# Editing a nanobody against NosL

The starting design is a 116-residue nanobody that rests all three CDR loops, plus a little framework, against a largely loop-built surface of NosL, a nitrous oxide reductase accessory protein from Rummeliibacillus. Every structure here is modeled, so read each effect on binding as a prediction, not a measurement.

Target: MPENTDCAFCNMVVYQQNVPLGVFSAQAIKKTGKVVYYDDISCLLYDEVKNRETNKKYVRDYKTLNWVQAEKATYVKTSLTSPMDDGYIYFAKEVEAKNYIAKHLGTKIVPFQAVQKESVQKYQ

Starting nanobody: QVQLQESGGGLVQPGGSLRLSCAASGDISSFLRMGWYRQSPGKQRELVATILSSGKIIHVYSVKGRFTISRENAKNAWYLQMNSLKPEDTGVYYCHAFDKYGDNSWGQGTQVTVSS

Computed backbone of the complex, before any changes:
């Protein structure tokens, strides 16, 4: 991810993986092949709805910080302060998400469809 | 689109304080984020602090403990209290909002200069 990258939708800074807020970042590949970045998955999913588009999309694996396909990730709802305040973190492997929720009270695995729904519900 | 207007910038000595205000032209209840960015000469604009609709706050590390963001819904405004100012805090400060309709709003910027 380039330095000084802004979110393609909300124009807020997208943090690098070496900063705590970087765990929430997301990436899309537009039809033109252009790579764009988002401060979290909620911003990405709403941008798709608003522009009536579906792109290849990726999120940061919480454990490794590597990109994983957004639809293949396991999502955990948390109380962490995320850029869009939905509190989702992402795991490439379901076992790592289960390990996380075992250590963190009040967290839960949620299906991607629930993430899609919540990401849109705060917008009219 | 809501219009934003900053005020409260100026010249101050190191160690001094300033309070920036952002006044919105309309109701801020639809805002998901209300924040402050700054831009120093020759540098890119950076986040200083933002307040989420939940009341949660995000600060850039360099201002933690020195700057406080707050909002006043009844006045459609939010504020940046800047204490213990340093020369490296010098720059143009912009207020910013992101609303539930997906729209960004930016103020015109207010100059903050910290120098002896």
């Amino acid at each position: 991810m380039p330095e000084n990258t802004d979110c393609a939708f909300c124009n807020m800074v997208v943090y690098q993986q070496n900063v705590p807020l970087g765990v929430f970042s997301a990436q899309a590949i537009k039809k033109t092949g252009k790579v764009v970045y988002y401060d979290d998955i909620s911003c990405l999913l709403y941008d798709e709805v608003k522009n009536r588009e579906t792109n290849k999309k990726y999120v940061r694996d919480y454990k490794t910080l590597n990109w994983v396909q957004a639809e293949k990730a396991t999502y955990v709802k948390t109380s962490l302060t995320s850029p869009m305040d939905d509190g989702y973190i992402y795991f490439a492997k379901e076992v790592e998400a289960k390990n996380y929720i075992a250590k963190h009270l009040g967290t839960k695995i949620v299906p991607f469809q629930a993430v899609q729904k919540e990401s849109v519900q705060k917008y009219q | 689109q809501v219009q934003l207007q900053e005020s409260g910038g100026g010249l101050v000595q190191p160690g001094g304080s300033l309070r920036l205000s952002c006044a919105a032209s309309g109701d801020i209840s639809s805002f998901l984020r209300m924040g402050w960015y700054r831009q120093s000469p020759g540098k890119q604009r950076e986040l200083v602090a933002t307040i989420l609709s939940s009341g949660k706050i995000i600060h850039v590390y360099s201002v933690k403990g020195r700057f406080t963001i707050s909002r006043e819904n009844a006045k459609n405004a939010w504020y940046l209290q800047m204490n213990s100012l340093k020369p490296e805090d010098t720059g143009v400060y912009y207020c910013h909002a992101f609303d539930k309709y997906g729209d960004n709003s930016w103020g015109q910027g207010t100059q903050v200069t910290v120098s002896s």

Numbering runs sequentially along each chain, not by an antibody scheme. The nanobody's CDR1 reaches NosL Asp39 and Tyr123, CDR2 lies over Thr81 and Asp85, and CDR3 covers Phe9 through Asn11. Each round edits the template, meaning the best nanobody so far.

## 1. What do Ile58 to Phe, Phe98 to Asn and Tyr101 to Leu do together?

Result: The calculation strongly disfavors them, and no reliable complex emerges. In the template, Ile58 meets NosL Leu21 and Thr81, Phe98 covers Phe9, Cys10, Met84 and Tyr123, and Tyr101 is peripheral. Losing the Phe98 ring may be costly, but no edit is isolated.

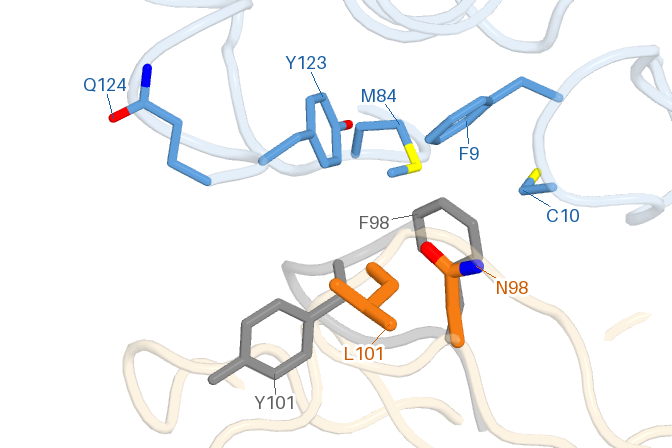
Phe98 to Asn and Tyr101 to Leu near NosL Phe9, Met84 and Tyr123, with old side chains gray, new ones orange and target residues blue. Dashes in these pictures mark polar contacts in a single prediction; the discussion ignores those that don't recur across predictions.

## 2. How do Lys56 to His, Ile58 to Lys and His96 to Asn fare?

Result: This trio is heavily disfavored, leaving the binding mode uncertain. It replaces the lysine paired with NosL Asp85, puts charge at a greasy CDR2 contact and alters a marginal CDR3 residue. Any of these could contribute.

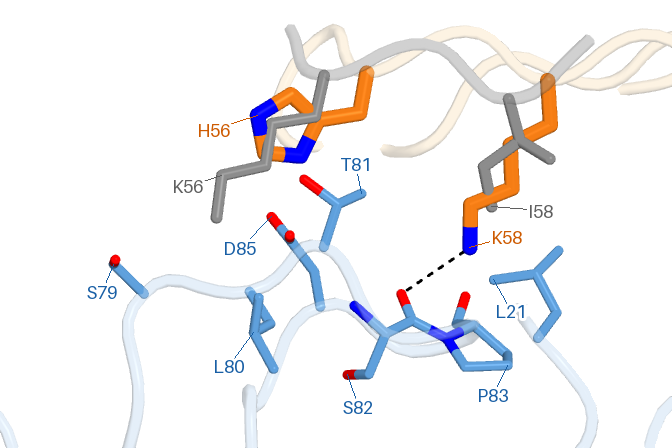
Ile58 to Lys and Lys56 to His near NosL Leu21, Thr81 and Asp85.

## 3. What happens with Arg33 to Lys?

Result: The edit is favored and joins the template. This CDR1 lysine keeps arginine's salt bridge to NosL Asp39, hydrogen bond to the Pro83 backbone and contact with Met12, while its packing shifts from Pro83 to Met84. Nanobody His96 and Asn104 gain hydrogen bonds to the target's Cys10 backbone and Asn11, respectively. Perhaps the slimmer cation lets the surfaces settle together.

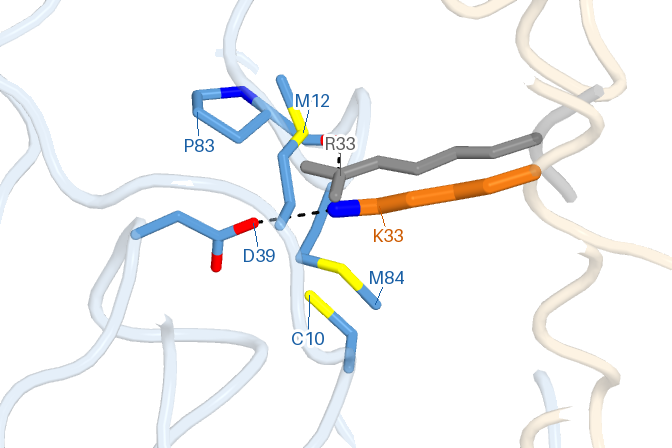
Arg33 to Lys among NosL Met12, Asp39, Pro83 and Met84.

## 4. Does Tyr101 to Val matter?

Result: The calculation is essentially indifferent, so Tyr101 stays. Both residues hydrogen-bond to NosL Lys50 through their own backbone, suggesting that this CDR3 side chain contributes little.

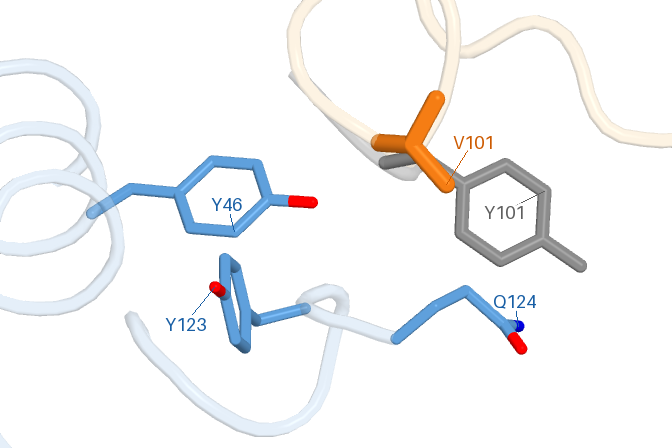
Tyr101 to Val near NosL Tyr46, Tyr123 and Gln124.

## 5. What about Ile58 to Glu?

Result: Glutamate is sharply disfavored, with no dependable placement on the target. Ile58 rests against NosL Met12 and Thr81, where a carboxylate would probably shed water without finding a compensating charge.

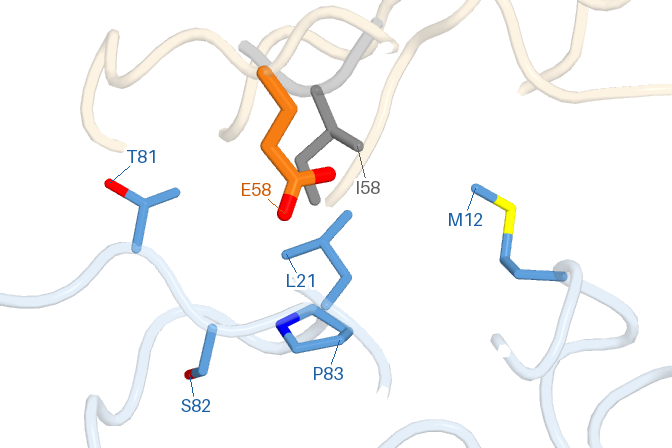
Ile58 to Glu near NosL Met12, Leu21 and Thr81.

## 6. What does Thr50 to Tyr do?

Result: The calculation favors tyrosine, which is carried forward. Thr50 in CDR2 has no consistent partner in this template, whereas the longer ring reaches NosL Met12, and aromatics generally pair well with methionine. Elsewhere, nanobody Arg45 gains a salt bridge to target Asp6, and the Ser54 backbone bonds to Asp85. In exchange, Lys56 loses its Asp85 salt bridge and Ile58 leaves Met12.

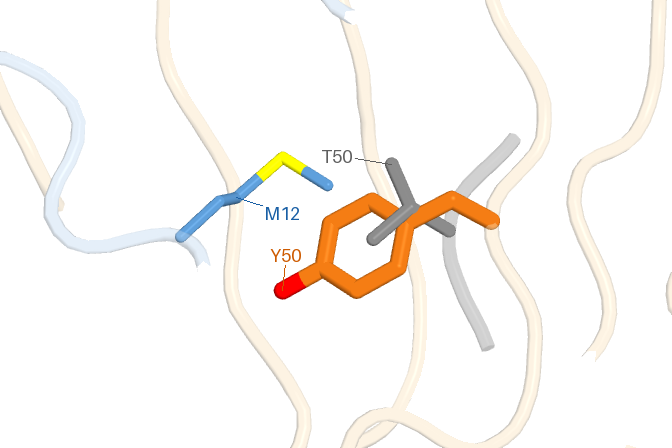
Thr50 to Tyr beside NosL Met12.

## 7. How does Lys33 to Val compare?

Result: Valine is disfavored, and lysine stays. It still touches NosL Met12 and Met84 but gives up Cys10, the Asp39 salt bridge and the Pro83 backbone bond. Nanobody Tyr50 takes over that bond and Lys56 regains its salt bridge, while Tyr37, Ser54 and His96 lose hydrogen bonds. Hydrophobic contact apparently cannot replace the charge.

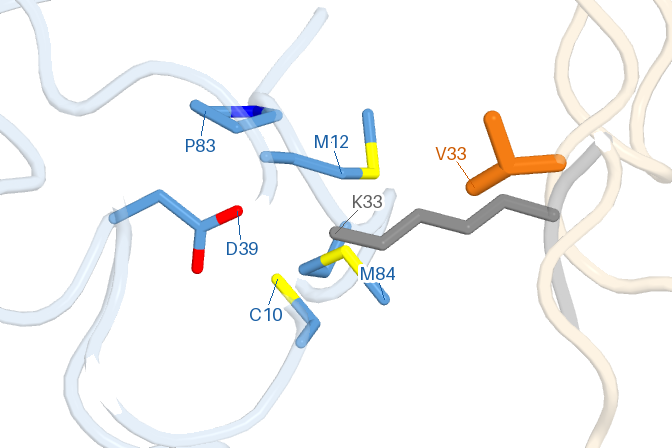
Lys33 to Val among NosL Met12, Asp39, Pro83 and Met84.

## 8. What follows from Lys33 to Trp, Lys56 to Asn and Gly102 to Asp?

Result: The set is strongly disfavored and yields no trustworthy complex. It removes the partner of NosL Asp39, shortens the side chain reaching Ser79 and Thr81, and adds an acid where CDR3 grazes Phe9 and Tyr46. This round cannot separate their effects.

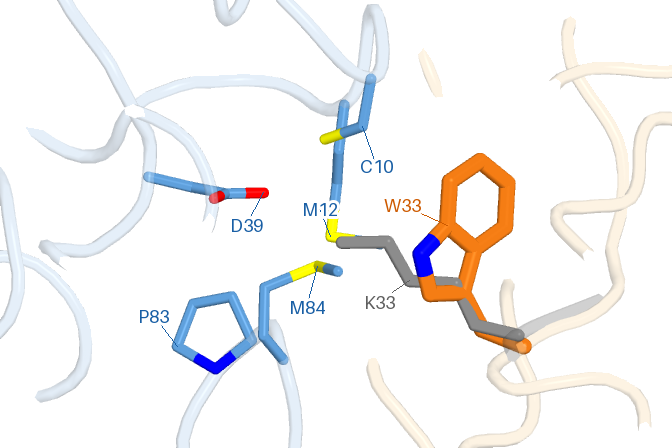
Lys33 to Trp near NosL Met12, Asp39 and Met84.

## 9. What does Asn104 to Val change?

Result: Favored by the calculation, Val104 enters the template. This CDR3 residue keeps its packing against NosL Cys10 and Asn11 but loses hydrogen bonds to Asn11 and the Phe9 backbone. The contacts alone do not explain the gain, though valine may cost less to bury or better suit the local backbone.

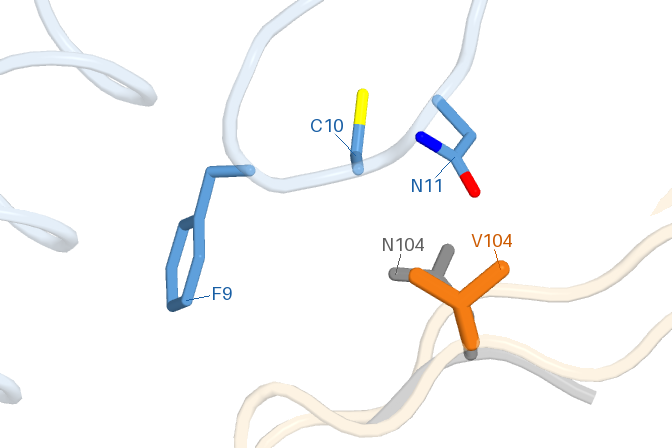
Asn104 to Val beside NosL Phe9, Cys10 and Asn11.

## 10. What is the effect of Phe98 to Leu?

Result: The calculation disfavors leucine. It meets the same NosL residues, Phe9, Cys10 and Met84, but may cover them less fully than a flat ring. Nanobody Leu47 and Lys100 also lose packing against target Val13 and Tyr123, although Tyr37 picks up Met12.

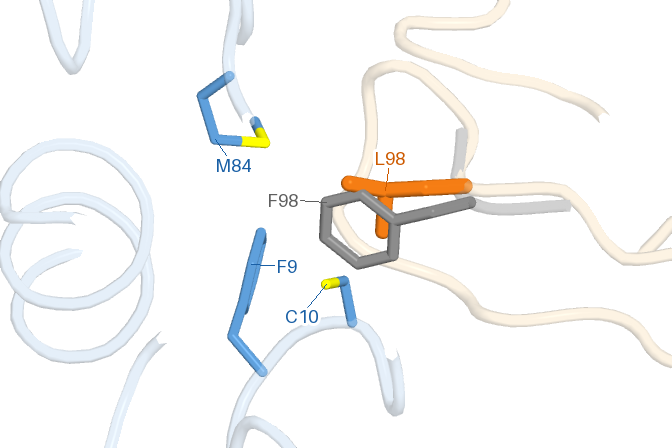
Phe98 to Leu against NosL Phe9, Cys10 and Met84.

## 11. How do Ser53 to Thr, Phe98 to Tyr and Tyr101 to Asn combine?

Result: Together they are heavily disfavored, and the model finds no convincing arrangement. In the template, Ser53 only brushes NosL Asp85, and Tyr101 bonds through its backbone. An added hydroxyl in the nonpolar patch around Phe98 is a plausible cause, but is not tested alone.

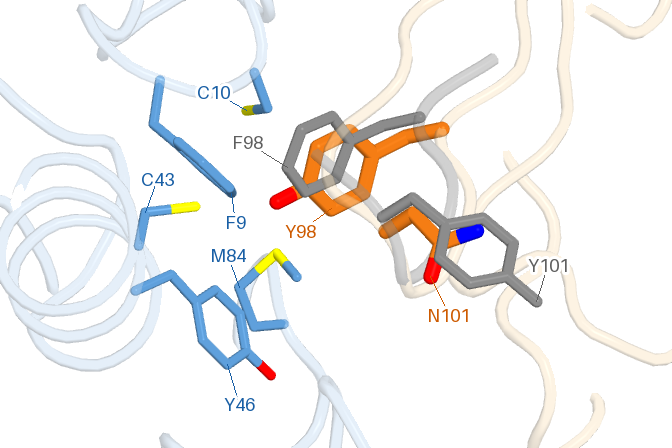
Phe98 to Tyr and Tyr101 to Asn near NosL Phe9, Tyr46 and Met84.

## 12. Does Leu32 to Ile make a difference?

Result: The calculation rates the two about equally, and leucine remains. In CDR1, isoleucine adds NosL Tyr46 and Met84 to the existing Tyr123 contact. Touching more residues need not improve predicted binding.

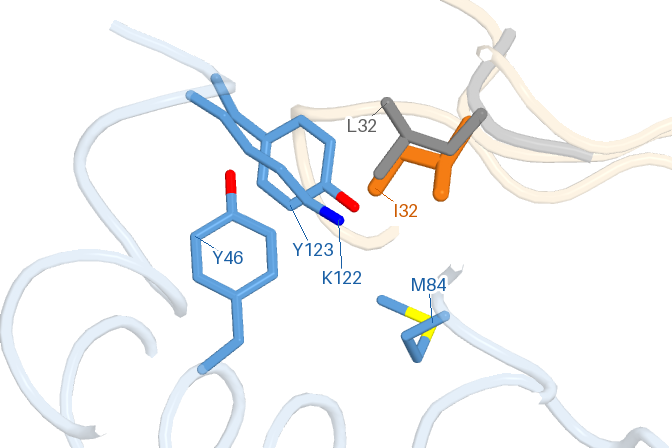
Leu32 to Ile near NosL Tyr46, Met84 and Tyr123.

## 13. What does Lys33 to Trp do alone?

Result: It is strongly disfavored, with no credible pose. Tryptophan cannot form a salt bridge with NosL Asp39 and probably crowds the space beside Met12 and Met84. This edit could by itself account for round 8.

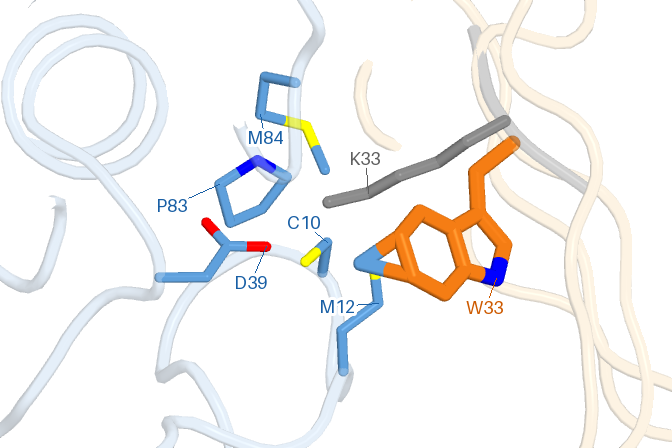
Lys33 to Trp among NosL Cys10, Met12, Asp39 and Met84.

## 14. How does Tyr50 to Arg fare?

Result: The calculation disfavors arginine by a wide margin and cannot place the nanobody reliably. The ring against NosL Met12 gives way to a positive charge, which likely suits that nonpolar neighbor poorly.

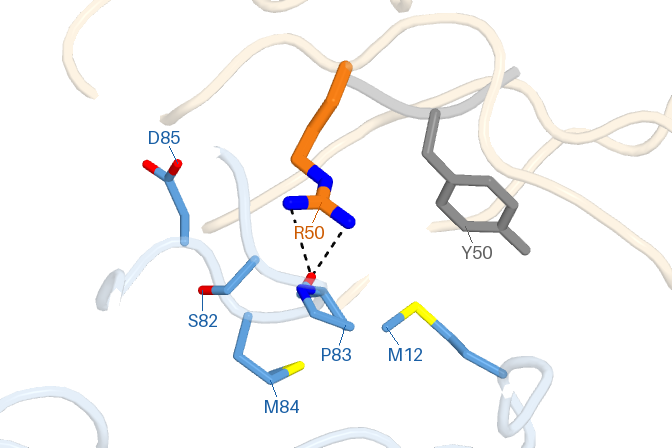
Tyr50 to Arg near NosL Met12, Pro83 and Met84.

## 15. What about Phe98 to Lys?

Result: Lysine is sharply disfavored, and the complex becomes uncertain. The patch formed by NosL Phe9, Cys10 and Met84 offers no acid, so burying a cation there is probably expensive.

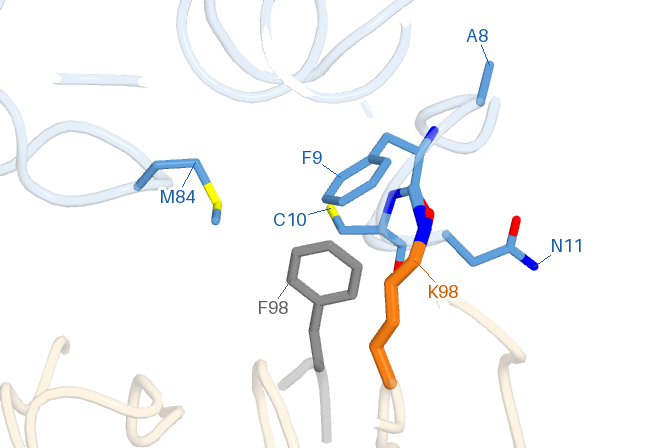
Phe98 to Lys near NosL Phe9, Cys10 and Met84.

## 16. What comes of Leu32 to Ile, Ser53 to Tyr and Tyr101 to Asn?

Result: The calculation favors the combination, and all three edits enter the template. Ile32 again reaches NosL Tyr46, Met84 and Tyr123. Tyr53 in CDR2 goes beyond serine's glancing contact, bonding its backbone to target Asp85 and laying its ring against Tyr123. Asn101 loses the backbone bond to target Lys50, and nanobody Leu47 leaves Met12. Since Ile32 alone is neutral, the new ring is an appealing explanation, but the credit belongs to the set.

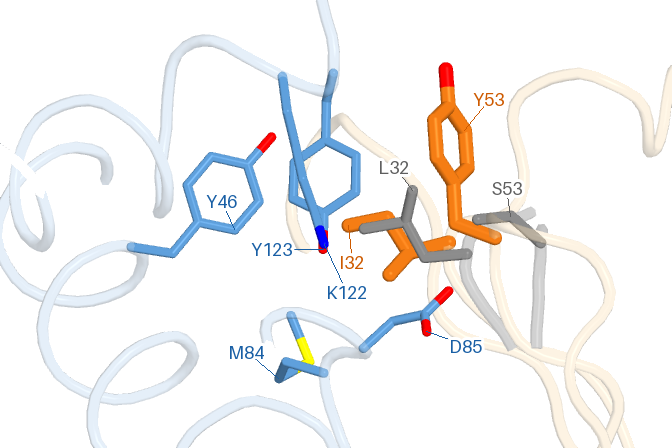
Leu32 to Ile and Ser53 to Tyr near NosL Tyr46, Met84, Asp85 and Tyr123.

## 17. How does Phe98 to Leu behave in this template?

Result: Here it is strongly disfavored. Leucine retains NosL Phe9, Cys10 and Met84, while nanobody Leu47 again loses Val13. New contacts from nanobody Tyr37, Lys56 and Gly102 do not compensate, and the contacts leave the larger penalty unexplained.

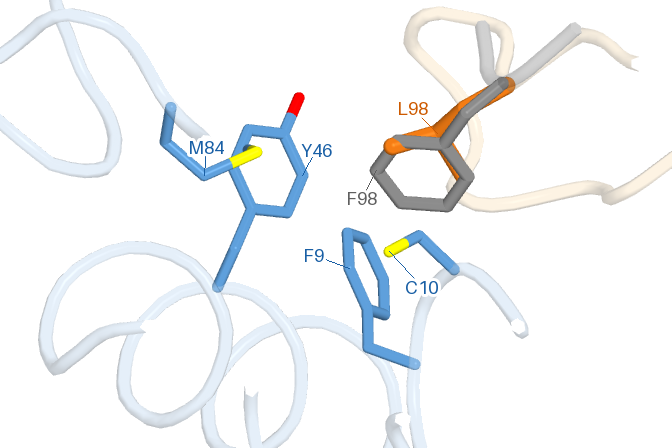
Phe98 to Leu near NosL Phe9, Cys10, Tyr46 and Met84.

## 18. What happens with Phe98 to Met?

Result: The calculation heavily disfavors methionine, so Phe98 stays. The three target partners persist, and the surrounding contacts shift as in round 10. Being hydrophobic seems insufficient here, and the ring's rigid, flat shape may be what counts.

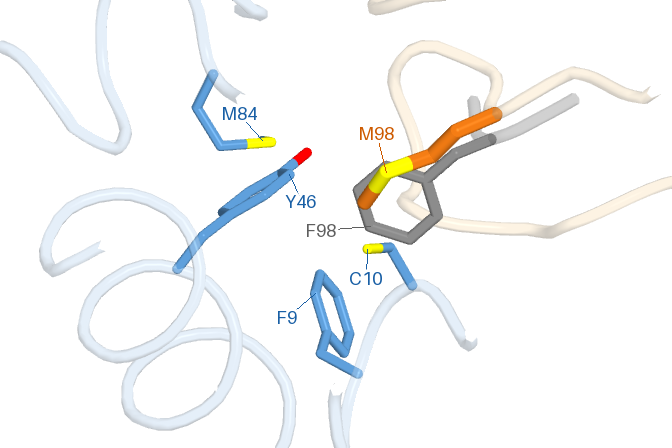
Phe98 to Met near NosL Phe9, Cys10, Tyr46 and Met84.

## What NosL wants from a binder

The best design comes from round 16 and carries Ile32, Lys33, Tyr50, Tyr53, Asn101 and Val104. It is strongly favored over the start, with a confidently predicted interface.

Final nanobody: QVQLQESGGGLVQPGGSLRLSCAASGDISSFIKMGWYRQSPGKQRELVAYILYSGKIIHVYSVKGRFTISRENAKNAWYLQMNSLKPEDTGVYYCHAFDKNGDVSWGQGTQVTVSS

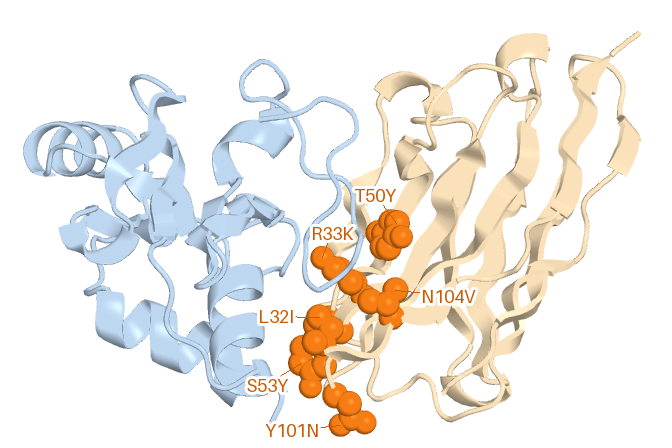
The final complex, with NosL pale blue, the nanobody pale orange and side chains that differ from the start as orange spheres.

The predictions favor a slim cation at nanobody position 33, where lysine pairs with NosL Asp39, and phenylalanine at 98, covering the target's Phe9, Cys10 and Met84. Around these anchors they favor Tyr50 against NosL Met12, a compact valine at 104 beside Cys10 and Asn11, and keeping nonpolar Ile58 against Thr81. Ile32 and Tyr53 both meet target Tyr123, though their benefit appears only in combination with Asn101. Position 101 seems tolerant.

The predictions argue against giving up the charge at 33, exchanging the ring at 98 for a flexible chain, and introducing Arg50, Glu58 or Lys98 against this largely nonpolar surface.